Side-chain changes in a minibinder against a mycobacterial YbaB/EbfC protein

The starting design was a 74-residue minibinder with this sequence: SFEEEYGIPPTIYVKSKEGIEVFTIEEFLERFKERNGSAEEYRKRFEAELEELKAFAREMWELIDALKHGRPLN

Its target was a YbaB/EbfC DNA-binding family protein from Mycobacterium: MTDDDSADLVGLANLLDRVAGEARSEGGLVEVKVDSRGRVTDVWLDDRVSRVPADQLAEAIAEVCGAAFNDRLDRLAEVISDYDRTHGLANGVLDHLHAAVDRLR

Structure prediction before any mutation:
Amino acid sequence: MTDDDSADLVGLANLLDRVAGEARSEGGLVEVKVDSRGRVTDVWLDDRVSRVPADQLAEAIAEVCGAAFNDRLDRLAEVISDYDRTHGLANGVLDHLHAAVDRLR
Amino acid sequence: SFEEEYGIPPTIYVKSKEGIEVFTIEEFLERFKERNGSAEEYRKRFEAELEELKAFAREMWELIDALKHGRPLN
């Protein structure tokens, strides 16, 4: 890898490092945020969750966590595409990155 | 390192019209237990989901790290 190639990929990596995700349940009872490492950081619950059976609440939280994680993956794919449009990526690199993101969906 | 950063547990926020209460997972589970009689099923479900997501997050982290350091992509 040349210095120019390395600098181009480092720039993309720095952009990807800033991508977070989030999701909400229908009705707004649950919201989850995922940080730039893919870690669930914040779980926001409406006070009305006290009225929800435990198994339903657990399922809703798990579903929204998965959705927030997938939102981050979607945003990562967007960054890769935008970077390619702006800076150009070799086609093999671009295809590899999109395949990697798609595998984690 | 990924393991150190990913070891930080999430923060739980409960919103009402009176404001926002902030809990660790343990604090929330104690409050949840008081209202519902048990939190164990809830904890197991949540922890299982977080472990699954951690495995996927590690794969993406390794890809980004490879880009930063010029390593071959896999």
């Amino acid at each position: 890898m040349t210095d120019d190639d390395s600098a181009d990929l480092v720039g993309l990596a720095n952009l990807l490092d800033r991508v977070a995700g989030e999701a909400r349940s229908e009705g707004g009872l649950v919201e989850v945020k995922v940080d730039s490492r893919g870690r669930v950081t914040d779980v926001w619950l409406d006070d009305r969750v006290s009225r929800v059976p435990a198994d339903q609440l657990a399922e809703a939280i798990a579903e929204v966590c998965g959705a927030a994680f997938n939102d981050r993956l979607d945003r990562l794919a967007e960054v890769i595409s935008d970077y390619d449009r702006t800076h150009g990526l070799a086609n093999g690199v671009l295809d590899h990155l999109h395949a990697a993101v798609d595998r984690l969906r | 390192s990924f393991e150190e950063e990913y070891g930080i547990p999430p923060t739980i926020y409960v919103k009402s019209k009176e404001g926002i209460e902030v809990f660790t997972i343990e604090e929330f589970l104690e409050r949840f237990k008081e209202r519902n009689g048990s939190a164990e099923e809830y904890r197991k479900r949540f922890e299982a989901e977080l472990e699954e997501l951690k495995a996927f997050a590690r794969e993406m982290w390794e890809l980004i790290d490879a880009l930063k350091h010029g390593r071959p992509l896999n």

All structures and binding effects described here were computed, and none was measured.

The binder's first helix sat against a target loop, where binder E5 formed a salt bridge with target R37 and binder Y6 lay on target G38 and R39. Binder residues 11 to 15 then paired, backbone to backbone, with target residues 41 to 47, mostly a strand. The second helix touched target L45 and S50, and the long third helix laid largely hydrophobic side chains across the target's helices. Each mutant was made from the incumbent, the best design up to that point, and compared with it.

1. E5P with M60V was worth a look, because it greatly impaired predicted binding. Binder E5 had paired with target R37, and binder M60 had reached target L76, V101 and L104. Proline removes the charge and can disrupt a helix, while valine is shorter than methionine. Either could have done the damage, but the mutant could not be placed reliably on the target. The starting design remained the incumbent.

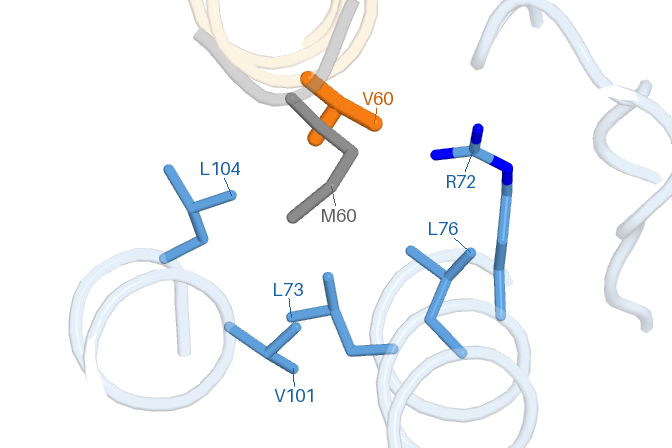
Binder M60V near target L76, V101 and L104, with the old side chain gray, the new one orange and target residues blue. Only one of the repeated predictions is pictured each time, with dashes for its possible hydrogen bonds; some don't hold up in repeat predictions, and the text doesn't count them.

2. At a quick pass, R45L with L63W seemed to hurt predicted binding badly. Binder L45 kept the contact with target A58 but lost target A62. Binder W63 stayed on target L97 and added target L16 and A100. Touching more of the target did not make the pair better, perhaps because the large indole fitted poorly between the helices. Neither mutation was kept.

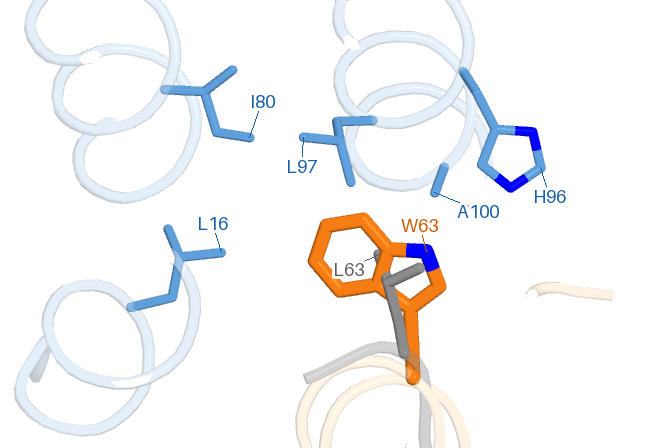
Binder L63W beside target L16, L97 and A100.

3. When F56I and I64W were introduced into the incumbent, modelled binding declined steeply. Binder I56 still met target F69 and L104, while binder W64 exchanged target A13 for target L76. Nearby, binder M60, L67 and K68 lost their respective contacts with target V101, L9 and A13. This suggested that the tryptophan wedged the helix away from the surface, and the pair was dropped.

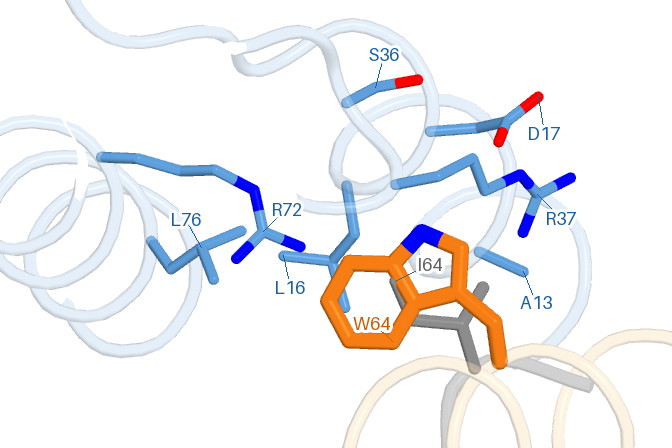
Binder I64W among target A13, L16 and L76.

4. P10L and I64R on the binder sent predicted binding far below the incumbent's. Binder P10 had rested on target V40 and T41, and binder I64 on target A13 and L16. No dependable pose emerged for the mutant, which was discarded. Losing proline may have loosened the approach to the binder's strand, and arginine would have brought a charge to a hydrophobic contact.

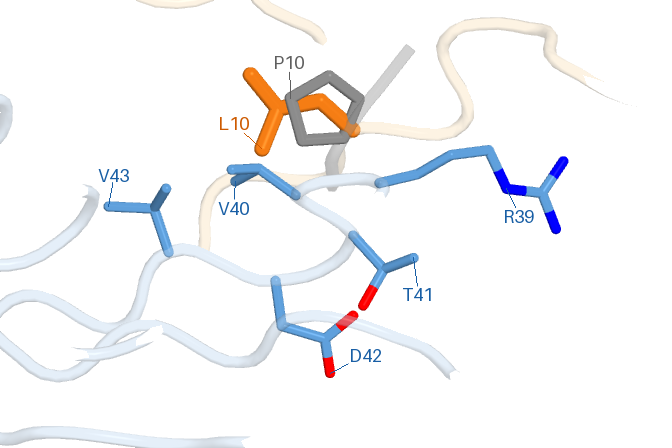
Binder P10L next to target V40 and T41.

5. It seemed that I8Y with A57V left predicted affinity much lower. Binder I8 had lain against target R39 and made a backbone hydrogen bond to it, while binder A57 had sat on target G38. Alanine facing glycine lets two chains approach closely, so valine may have been too large. With the mutant's placement uncertain, that remained a guess, and the incumbent stood.

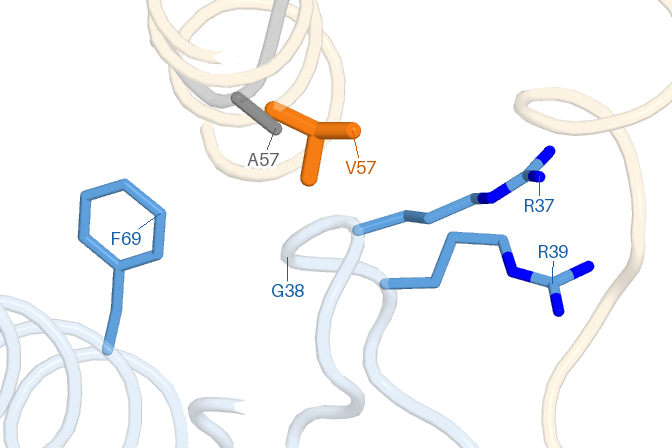
Binder A57V facing target R37, G38 and R39.

6. E5W with L53M merited a look, because it impaired computed binding. Binder W5 lay across target D35, R37 and R39 but could not form the salt bridge, and binder Y6 lost its hold on target G38. Binder M53 traded target C65 for target V40. The new packing apparently did not repay these losses, and neither mutation was retained.

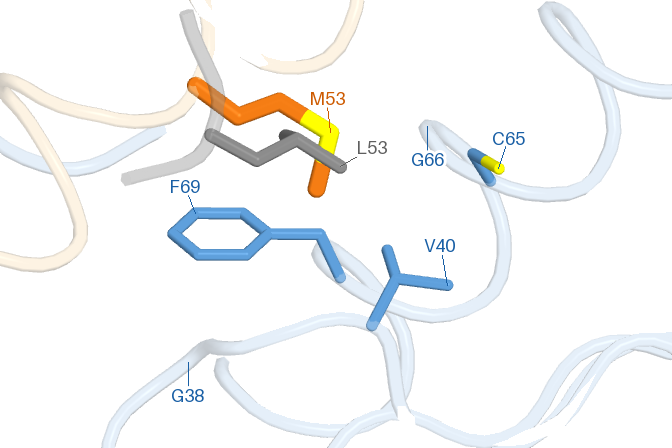
Binder L53M near target V40, C65 and F69.

7. On a quick reading, Y6F with E41D seemed neutral for predicted binding. Lacking the hydroxyl, binder F6 lost the hydrogen bond to the backbone of target G38, yet its ring covered target R37, G38 and R39. Binder E41 had only grazed target D55, and the shorter aspartate made no lasting contact. The ring probably mattered more than its hydroxyl. The incumbent was unchanged.

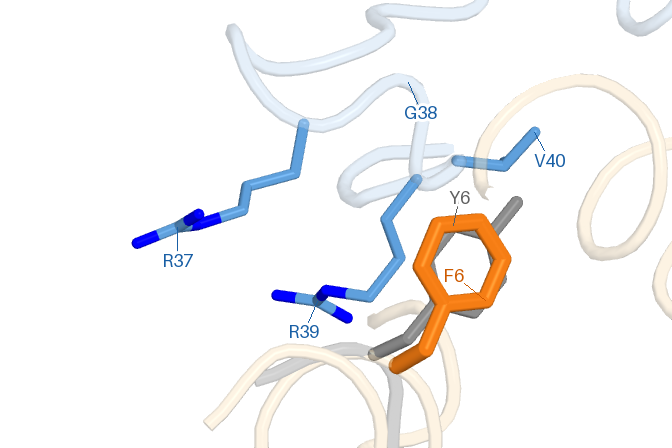
Binder Y6F against target R37, G38 and R39.

8. When Y13R and R45K entered the incumbent, predicted binding fell sharply. Binder Y13 had sat in the middle of the paired strand, against target D42 and W44, and binder R45 had lain along target A58 and A62. Removing an aromatic neighbor of the target's tryptophan may have weakened the pairing, but there was no trustworthy pose to confirm this. The mutant was set aside.

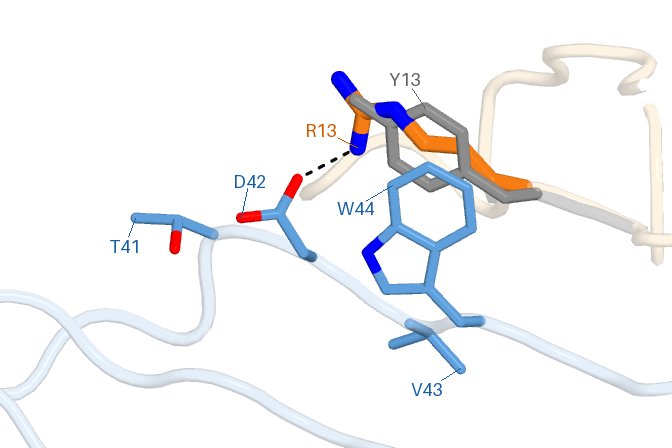
Binder Y13R opposite target D42 and W44.

9. R31W and F56Y on the binder brought predicted binding up relative to the incumbent. Binder R31 had lacked a stable partner, whereas W31 rested on target S50. Binder N36 gained hydrogen bonds to the backbone of target S50 and V52, and binder Y13 gained one to target D42. Binder Y56 kept the contacts with target F69 and L104. The tryptophan may have settled the second helix, although its effect was not isolated. Both mutations were carried forward.

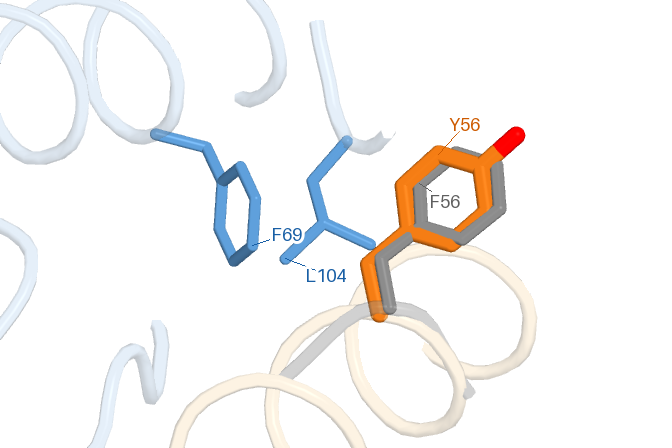
Binder F56Y with target F69 and L104.

10. It appeared that Y6F with R45V left expected affinity about where it was. Binder F6 again covered the target loop without its hydrogen bond. Binder V45 kept target A58 but gave up target A62 and the salt bridge that arginine made to target E59 in this incumbent. Neither polar interaction looked essential, but the mutant did not displace the incumbent.

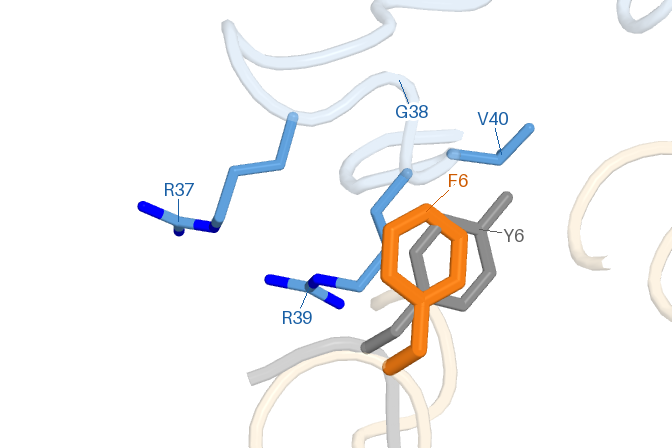
Binder Y6F alongside target R37 to V40.

11. L50I with L53I deserved a look, because it severely impaired modelled binding. Binder I50 still touched target V40, and binder I53 still touched target C65 and F69, although binder A57 lost target F69. These contacts hardly explained so large a drop. Isoleucine branches closer to the backbone than leucine, which may have spoiled a snug fit. Both leucines stayed.

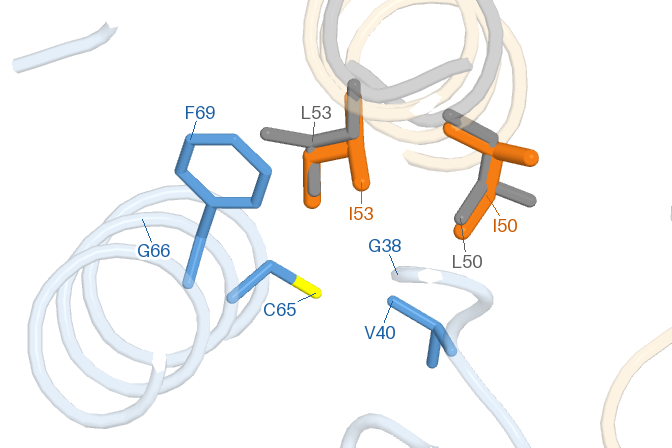
Binder L50I and L53I over target V40, C65 and F69.

12. At a glance, E3D with P10F seemed to hurt predicted binding greatly. Binder position 3 had no steady partner in either form. Binder F10 added target V43 to the proline's contacts, but binder I8 lost its backbone hydrogen bond to target R39, and binder R45 lost its salt bridge. A bulky ring replacing rigid proline may have distorted the binder's loop. The pair was rejected.

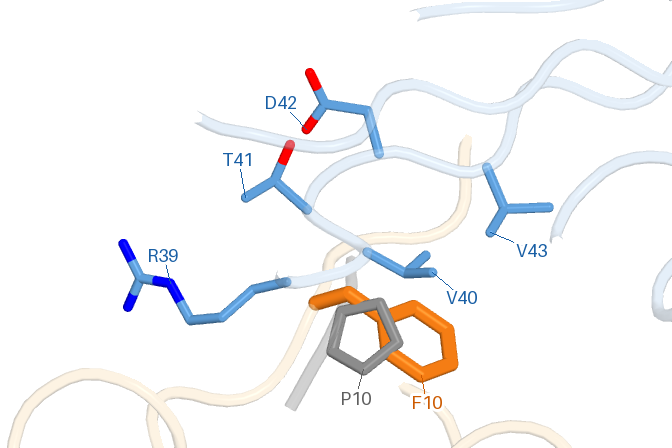
Binder P10F beside target V40, T41 and V43.

13. When Y6E and E59V were put into the incumbent, computed binding dropped a long way. Binder E6 only brushed target R39, and binder I8 lost both its packing and its hydrogen bond there. Binder V59 stayed on target L104 but gave up a salt bridge to target R103. A carboxylate was apparently a poor substitute for the ring, even near arginines. Neither change was adopted.

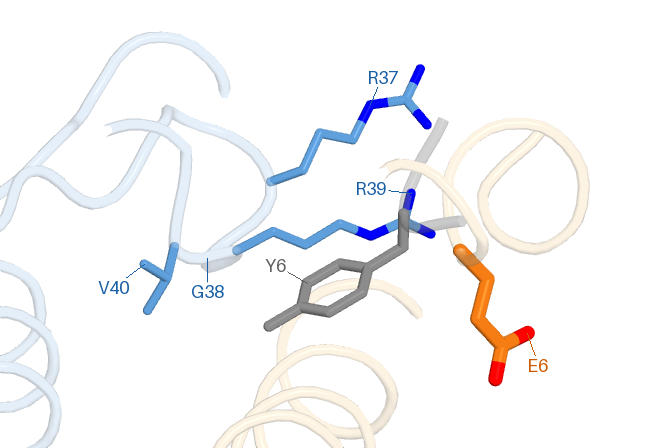
Binder Y6E near target R37, G38 and R39.

14. Y13R with L53M was worth examining, because it impaired predicted binding. Binder R13 preserved the strand pairing, touched target W44 and formed a salt bridge with target D42. Binder M53 added target V40, while binder A57 lost target F69. The contacts offered no clear cause, although each mutation had already appeared in another losing pair. The incumbent held.

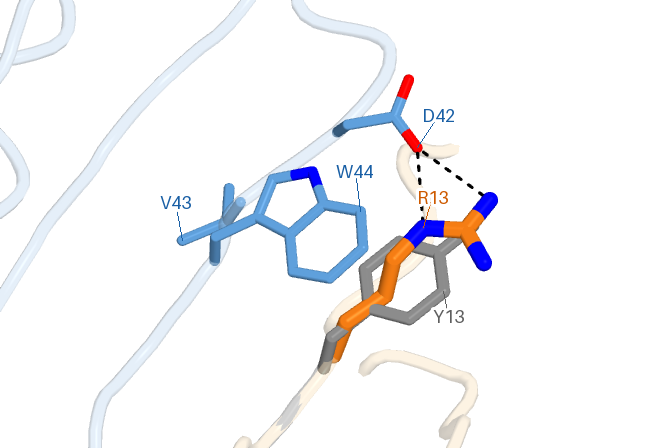
Binder Y13R with target D42, V43 and W44.

15. At a quick pass, K15S with Y42V seemed to help predicted binding. Binder S15 kept the backbone hydrogen bonds to target L45 and D47, which need no long side chain. Binder Y42 had touched target A58 and I61, whereas V42 nestled against target A54, L57 and A58. Binder I12, W31 and E41 gained contacts with target V43, D47 and A54, respectively, suggesting that smaller side chains allowed closer seating. This mutant became the incumbent.

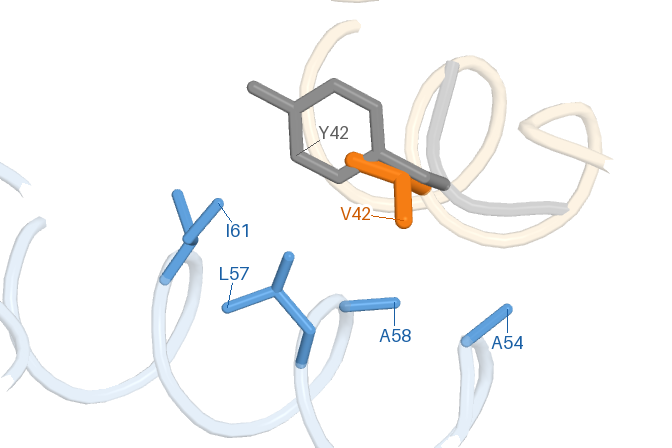
Binder Y42V among target A54, L57, A58 and I61.

16. Y6Q and A57L on the binder took modelled binding far below the incumbent's. Binder Q6 scarcely reached target R39, and binder I8 again lost its backbone hydrogen bond there. Binder L57 remained on target G38, with more bulk to accommodate. The missing ring and the added bulk could both have disturbed the same target loop, and neither mutation was kept.

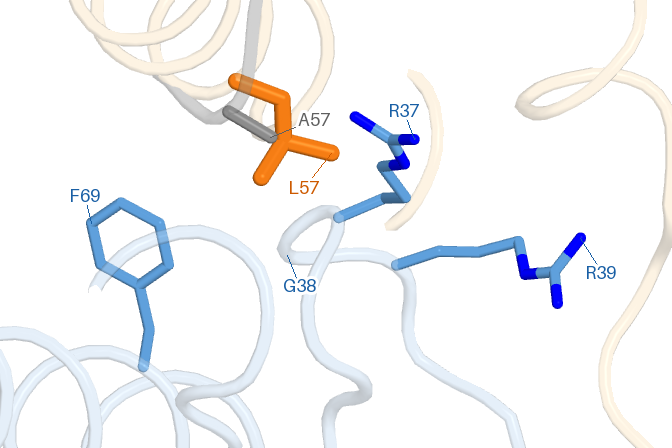
Binder A57L near target G38, R39 and F69.

17. It seemed that F2Y with E41R left predicted affinity essentially where it was. Binder position 2 only skimmed target R37 with either ring. Binder R41 replaced a like-charge approach to target D55 with a salt bridge, but lost the glutamate's hydrogen bond to that residue's backbone. The effects may have cancelled, or both may have been small. The incumbent stayed.

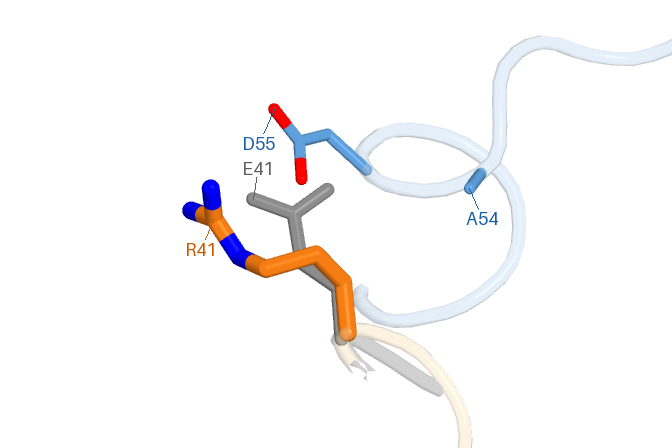
Binder E41R next to target A54 and D55.

18. When A57Y and I64M were introduced into the incumbent, predicted binding declined. Binder Y57 lay on target R37 and R39 instead of target G38, and binder Y6 lost its packing and hydrogen bond at that glycine, as though crowded out. Binder M64 kept target A13 and L16 and added target D17. The pair was not carried forward.

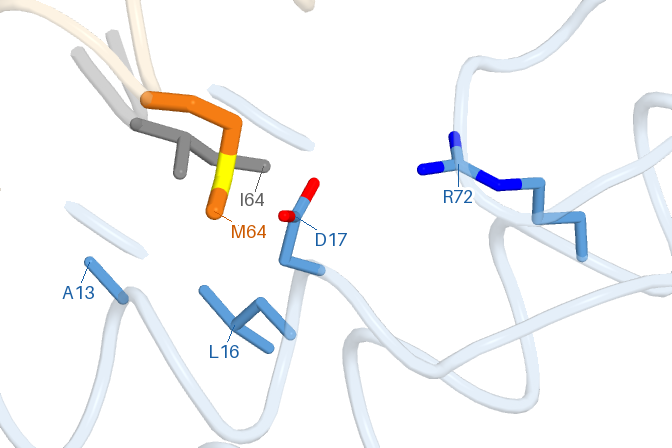
Binder I64M beside target A13, L16 and D17.

19. Y56K and E59I on the binder moved predicted binding above the incumbent's. Binder K56 still lay against target F69 and L104 and added a hydrogen bond to the latter's backbone, a dual role suited to lysine's hydrocarbon stem and amino tip. Binder I59 gave up the salt bridge to target R103 but offered target L104 a more hydrophobic neighbor. Either change could have supplied the gain, and both were kept.

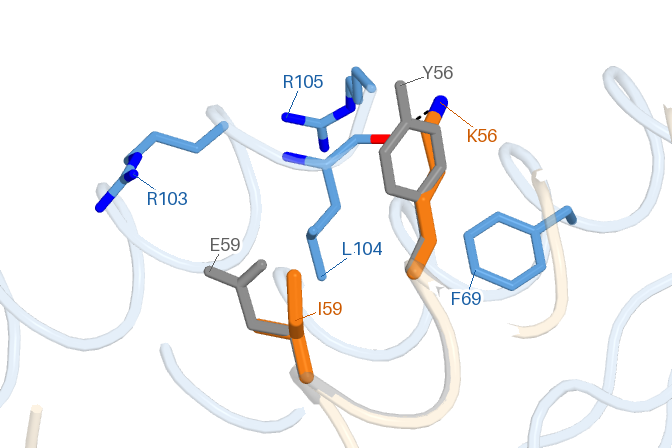
Binder Y56K and E59I with target F69, R103 and L104.

The best design overall carried K15S, R31W, Y42V, F56K and E59I relative to the start. Its interface was modelled with confidence, and it was predicted to bind far better than the starting design.

Its sequence was: SFEEEYGIPPTIYVSSKEGIEVFTIEEFLEWFKERNGSAEEVRKRFEAELEELKAKARIMWELIDALKHGRPLN

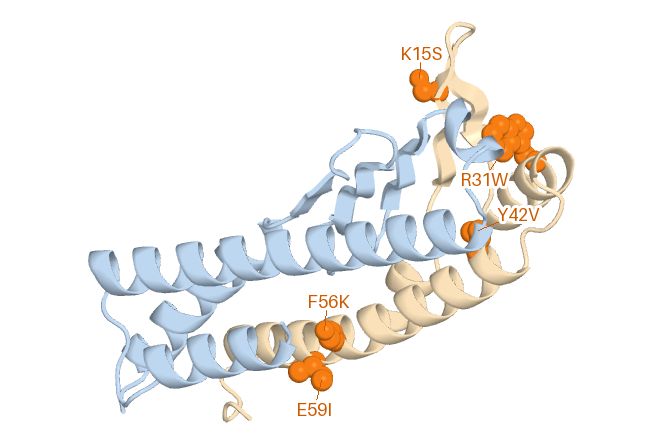
The final complex, with the target pale blue, the binder pale orange and side chains that differ from the start as orange spheres.

Because mutations always came in pairs, preferences at single positions remained inferences. The predictions favored a binder that kept its strand paired with the target's, with binder P10 leading into it and binder Y13 beside target W44. Around the target loop from R37 to R39, they favored glutamate at binder position 5, an aromatic ring at 6, isoleucine at 8 and a small alanine at 57. Along the third helix, they favored the hydrophobic shapes of binder L50, L53, M60, L63 and I64.

The predicted gains came with tryptophan at binder position 31 against target S50, a compact valine at 42 together with serine at 15, and lysine at 56 with isoleucine at 59 around target L104. Binder positions 2, 41 and 45 tolerated some change. The predictions argued against enlarging binder A57, replacing the ring at 6 with a polar chain, replacing the proline at 10, putting tryptophan at 63 or 64, or reshaping the leucine at 53. New salt bridges did not reliably accompany better predicted binding, and the designs that fared best kept a close fit along the target's loop, strand and helices.